# Fitting a nanobody to an anticodon-binding domain

A proline sits within a helix on the target, offering its ring as a small nonpolar surface among acidic neighbours. The target is an anticodon-binding domain-containing protein from Candidatus Uhrbacteria, and the binder is a nanobody (VHH). All structures here are modelled, so every effect on binding is a prediction rather than a measurement.

Target sequence: MGVLIEHYAGAFPFWLAPAQVRIATVSEAFIPFATTILDQLTDAGIRAELDDSNEKVGKKIRDAATMKVPWTIVIGQKEVDGGDFKVNVFGQTEDVMIAASELVAKAVEASKFPIV

Starting nanobody: QVQLVESGGGLVQAGGSLRLSCAASESMKNMKFVGWFRQAPGPEREFVATIDPQNGPPYYRNSVKGRFTISRDNAKNTVYLQMNNMKPEDTAVYYCAAFVRKEPNKREYKRYWGQGTQVTVSS

Numbering is sequential along each chain, with no antibody scheme applied, making that proline target P32. All edits are in the binder. Each variant is built from and compared with the baseline, the best design so far.

## 1. Y59M

Claim: Y59M and the baseline are predicted to bind about equally. True or false?

Result: True, and the baseline stays. In CDR2, Y59 rests against target A29, F30 and Q77 and hydrogen-bonds to Q77. Methionine keeps the first two contacts and trades Q77 for target V80, suggesting that nonpolar packing can stand in for the hydrogen bond.

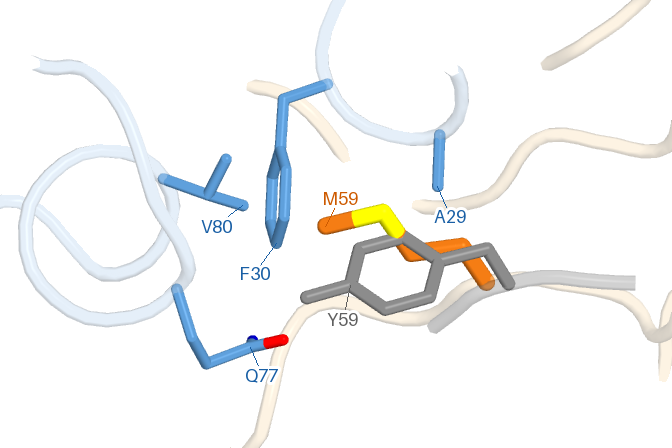
Y59M with target A29, F30, Q77 and V80, showing the old side chain in gray, the new in orange and target residues in blue. Here and below, any dashes link polar atoms that lie close in one sampled model; a bond that most other predictions lack is treated as absent in the text.

## 2. E108R

Would E108R disrupt binding?

Result: No, it enhances predicted binding and becomes the baseline. In CDR3, E108 has no steady partner, whereas arginine lies against target L38. Its long side chain adds packing, and its positive charge probably suits this acidic surface better.

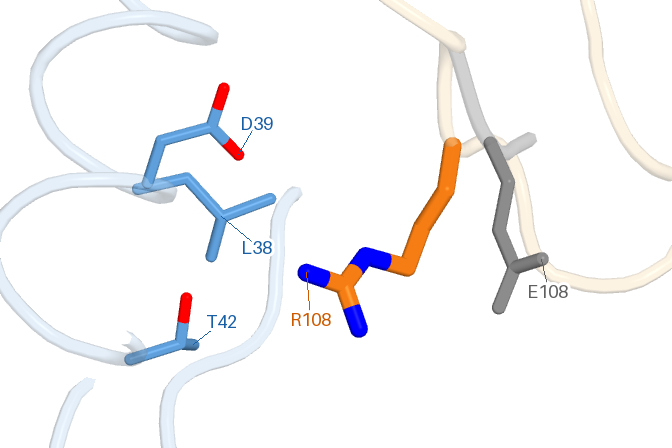
E108R with target L38, D39 and T42.

## 3. F99L

If you try F99L, what outcome would you anticipate?

Result: Essentially no predicted change, so F99 stays. This CDR3 ring touches target P32 and T35. Leucine keeps both and adds target I31, while binder R111 gains packing against target T35 and T36. A smaller hydrophobic side chain appears adequate.

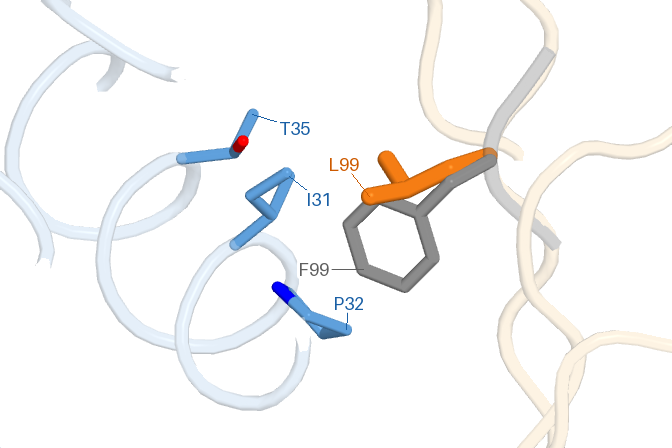
F99L with target I31, P32 and T35.

## 4. Y59W

Claim: Y59W leaves predicted binding about the same. True or false?

Result: True, and the edit is not kept. Tryptophan reproduces tyrosine's contacts with target A29, F30 and Q77, including the hydrogen bond to Q77. The larger ring finds no new partner.

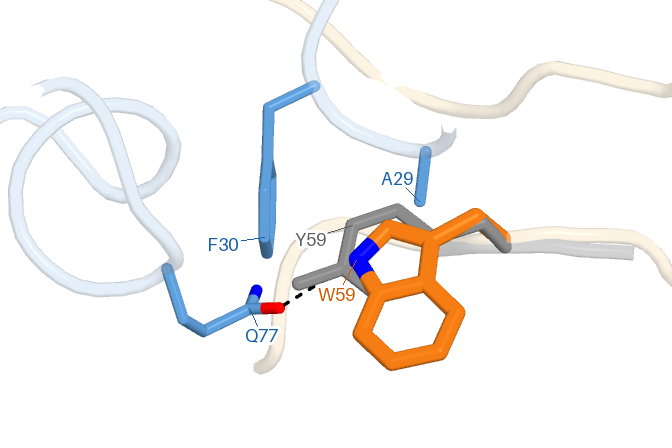
Y59W with target A29, F30 and Q77.

## 5. F33T/R108S/Y109H

Would F33T/R108S/Y109H disrupt binding?

Result: Yes, predicted binding is far worse, and the baseline stands. Beforehand, binder F33 in CDR1 covers target E28, I31 and P32, R108 touches target L38, and Y109 in CDR3 touches target I31 and hydrogen-bonds to target D52. The variant cannot be placed reliably on the target. Shrinking three side chains plausibly removes too much packing, but their separate effects are unknown.

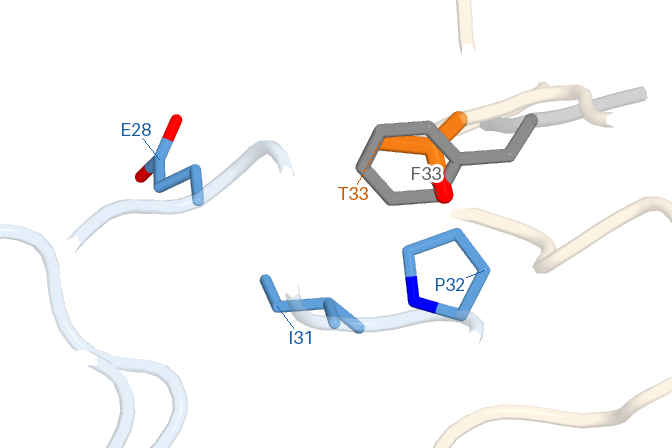
F33T with target E28, I31 and P32.

## 6. F33Y/F99M/R107K

What would you expect from F33Y/F99M/R107K?

Result: A large predicted decline, so none is kept. Y33 still covers target I31 and P32 and hydrogen-bonds to the target E28 backbone, while M99 retains the packing of F99. In CDR3, K107 only grazes target D52, which R107 rests against. Binder Y109 also loses its hydrogen bond to that aspartate, and packing on target T36 and D39 thins. These scattered losses may outweigh the new bond.

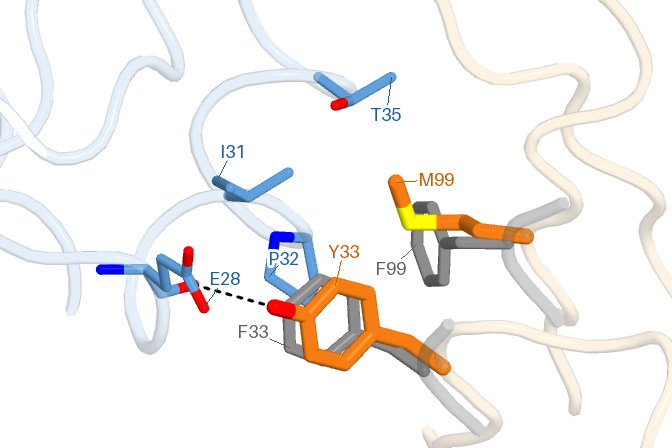
F33Y/F99M with target E28, I31, P32 and T35.

## 7. Y59I/R101S

Claim: Y59I/R101S and the baseline are expected to bind about equally. True or false?

Result: False; predicted binding is worse, and both edits are dropped. I59 keeps target A29 and F30 but loses Q77, and S101 in CDR3 gives up a salt bridge to target D52. Binder R61 and N62 also lose contacts. Since Y59M loses target Q77 without evident cost, the salt bridge or those framework contacts are likelier causes.

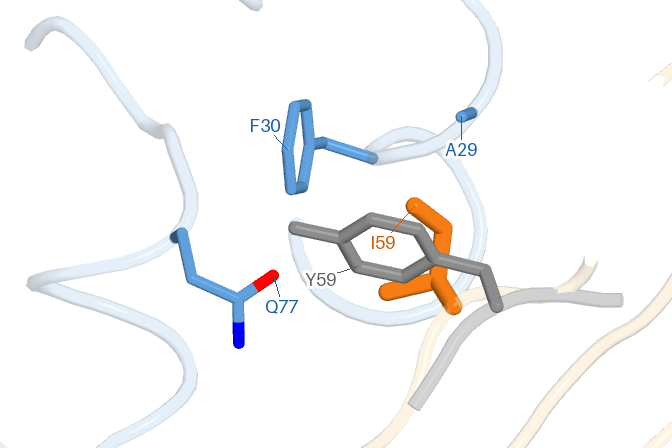
Y59I with target A29, F30 and Q77.

## 8. F33H/F99Q

Would F33H/F99Q disrupt binding?

Result: Yes, modelled binding weakens, and the baseline stays. H33 retains the phenylalanine's partners, but Q99 exchanges packing on target P32 and T35 for a hydrogen bond to T35. Elsewhere, new hydrogen bonds appear while binder F37 and R61 lose contacts. Polar side chains may be poor covers for the proline's nonpolar ring.

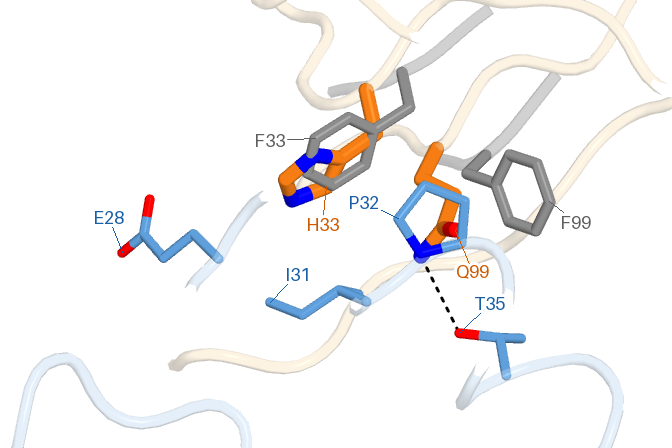
F33H/F99Q with target E28, I31, P32 and T35.

## 9. M31F/Y109L

If you try M31F/Y109L, what outcome would you anticipate?

Result: A predicted improvement, and both edits enter the baseline. Binder position 31, in CDR1, has no lasting target contact before or after. L109 loses tyrosine's hydrogen bond to target D52 and only brushes target I31 and T35, while binder R108 gains a hydrogen bond to target T42. These contacts do not readily explain the gain.

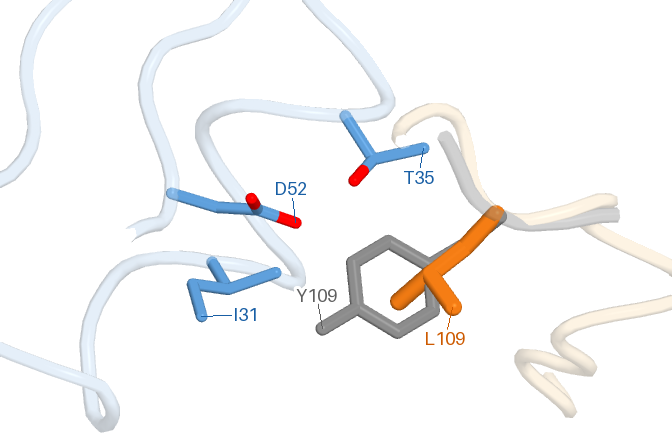
Y109L with target I31, T35 and D52.

## 10. P58T/F99L/L109W

Claim: P58T/F99L/L109W roughly matches the baseline in predicted binding. True or false?

Result: True, so the baseline stays. W109 packs more fully than leucine against target I31 and T35 and hydrogen-bonds to target D52. However, L99 makes only glancing contacts, and binder R108 loses target L38 and a salt bridge to target D39. CDR2 position 58 has no steady partner either way. Gains and losses may cancel.

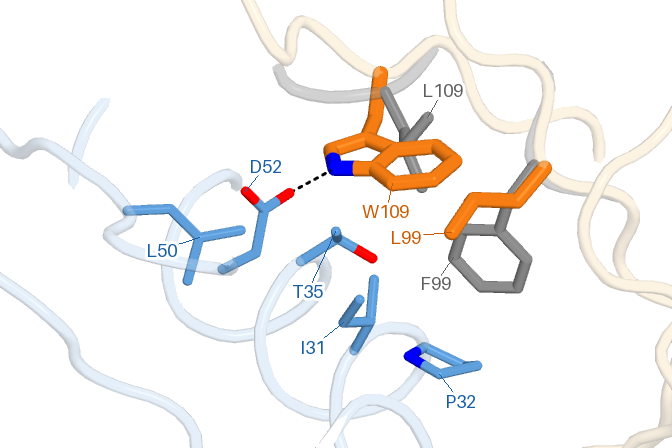
F99L/L109W with target I31, P32, T35, L50 and D52.

## 11. F33L/T50N/L109K

Would F33L/T50N/L109K disrupt binding?

Result: Yes, predicted binding falls sharply, and the variant is discarded. In the baseline, binder F33 and T50 (CDR2) both meet target P32, and L109 skims target I31 and T35. No dependable arrangement emerges for the variant. Disturbing two of the proline's partners while adding a charge nearby may spoil the nonpolar fit.

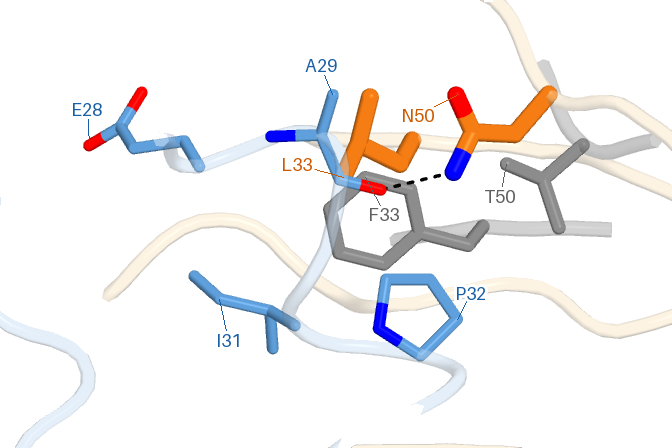
F33L/T50N with target E28, A29, I31 and P32.

## 12. P53I/R111I

What would you expect from P53I/R111I?

Result: Essentially no predicted change, and neither edit is kept. CDR2 position 53 makes no steady contact in either form. In CDR3, I111 replaces a salt bridge to target D39 with packing on target T35 and T36, whose methyl groups may offer a fair exchange.

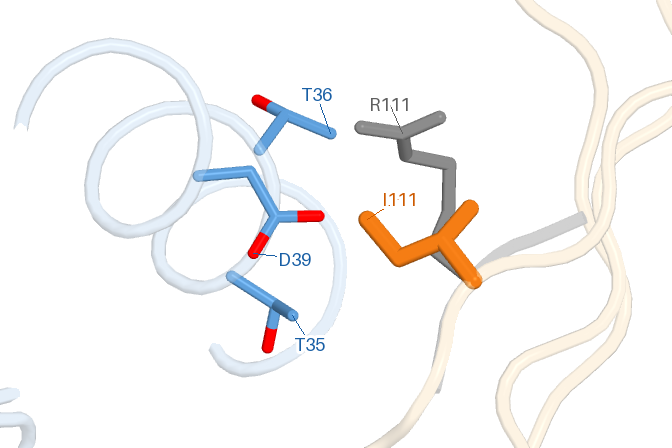
R111I with target T35, T36 and D39.

## 13. F33N/F99A/R111G

Claim: F33N/F99A/R111G and the baseline are predicted to bind about equally. True or false?

Result: False; computed binding is far worse, and the baseline holds. N33 still touches target I31 and P32, A99 shifts from target P32 to I31 while keeping T35, and G111 replaces the salt bridge to target D39 with a backbone hydrogen bond. Framework contacts also rearrange. Many partners remain, but such small residues probably bury much less surface.

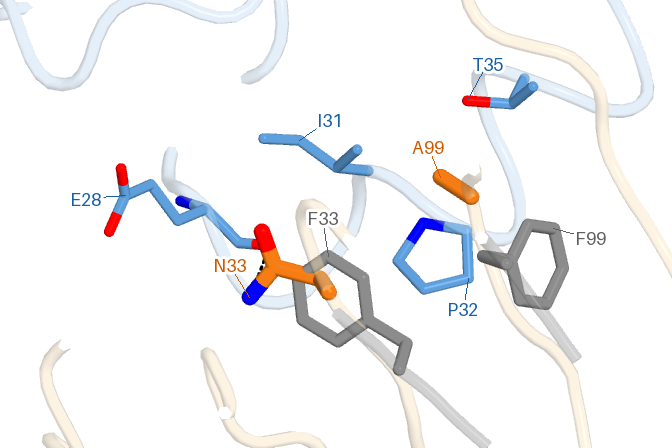
F33N/F99A with target E28, I31, P32 and T35.

## 14. F33Y/F99L/R108H

Would F33Y/F99L/R108H disrupt binding?

Result: Yes, the predicted loss is large, and nothing carries forward. H108 loses arginine's packing on target L38, salt bridge to D39 and hydrogen bond to T42. Y33 again bonds to the target E28 backbone, and L99 touches target I31, P32 and T35. F99L alone is tolerated in variant 3, so suspicion falls on the other two edits.

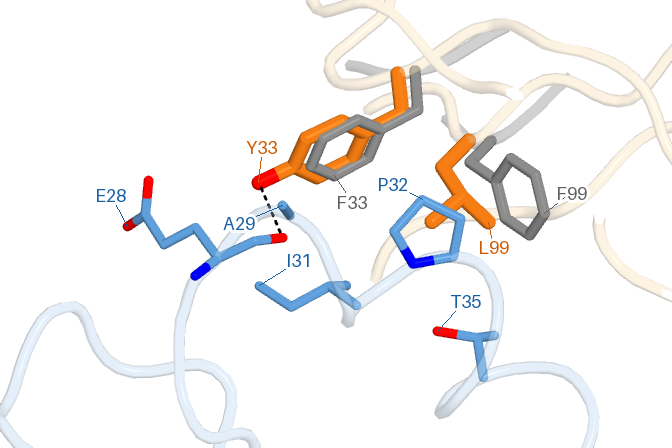
F33Y/F99L with target E28, A29, I31, P32 and T35.

## 15. Y59F/R101K/R108Y

If you try Y59F/R101K/R108Y, what outcome would you anticipate?

Result: A predicted improvement, and all three join the baseline. Y59 touches only target A29 in the preceding model, whereas F59 reaches target A29, F30, Q77 and V80. Y108 gives up target D39 and T42 but keeps L38, and it lies against target L50 and hydrogen-bonds to its backbone. K101 loses the salt bridge to target D52, which binder K102 takes over. Broader aromatic packing with the aspartate still paired may explain the gain, though no edit is isolated.

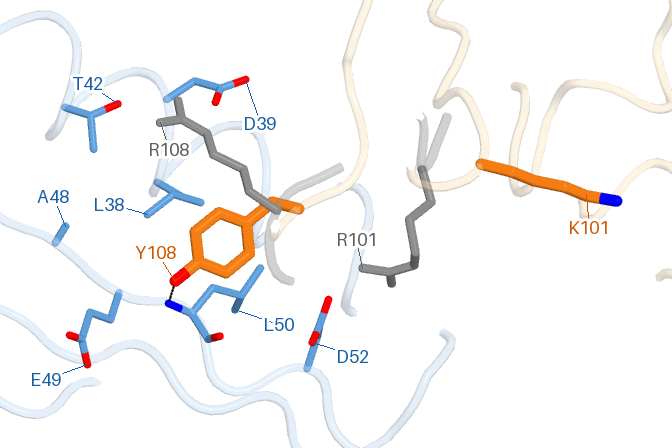
R101K/R108Y with target L38, D39, T42, A48, E49, L50 and D52.

## 16. K32R

Claim: K32R leaves predicted binding about the same. True or false?

Result: True, so K32 stays. Either side chain at this CDR1 position forms a salt bridge with target E28, suggesting that the charge matters more than its shape. Binder F33 loses contact with that glutamate without apparent cost.

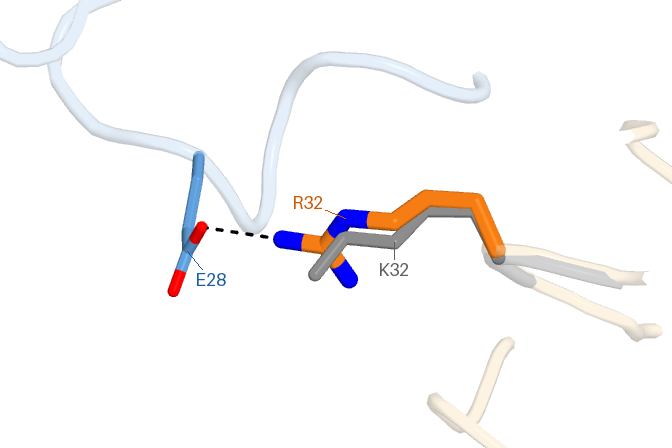
K32R with target E28.

## 17. Y108W

Would Y108W disrupt binding?

Result: No, predicted binding looks undisturbed, and Y108 stays. Tryptophan keeps target L38 and L50 and adds E49, but loses the backbone hydrogen bond. Its extra surface may compensate.

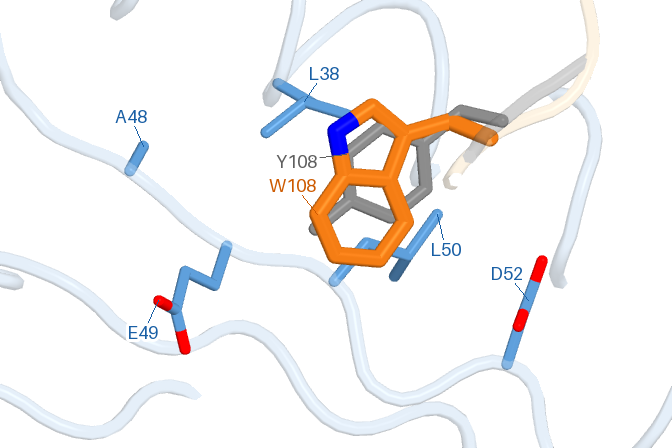
Y108W with target L38, A48, E49, L50 and D52.

## What this target wants from a binder

The best design carries M31F/Y59F/R101K/E108Y/Y109L and is predicted to bind far better than the start.

Final nanobody: QVQLVESGGGLVQAGGSLRLSCAASESMKNFKFVGWFRQAPGPEREFVATIDPQNGPPFYRNSVKGRFTISRDNAKNTVYLQMNNMKPEDTAVYYCAAFVKKEPNKRYLKRYWGQGTQVTVSS

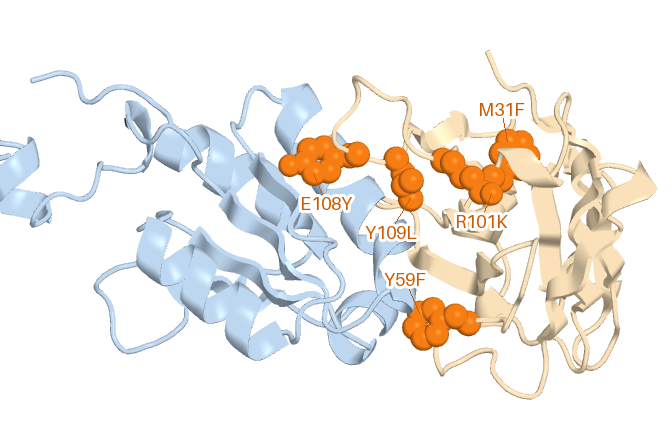
The final complex, with the target pale blue, the binder pale orange and side chains that differ from the start as orange spheres.

The predictions favor a nonpolar cover over target I31, P32 and T35, supplied by binder F33, T50 and F99. Position 99 accepts leucine. Every variant replacing binder F33 fares worse, although each includes other edits, so phenylalanine is the safest choice there.

On the flanks, the predictions favor tyrosine or tryptophan at binder 108, against target L38 and L50, and an aromatic residue or methionine at binder 59. Binder K32, K102 and R111 pair positive charges with target E28, D52 and D39, respectively, though isoleucine also serves at 111. The framework's F37, F47, R61, N62 and W113 extend the interface but remain untested.

The models argue against shrinking several contact residues together, surrounding target P32 with more polar side chains, or trading packing there for hydrogen bonds.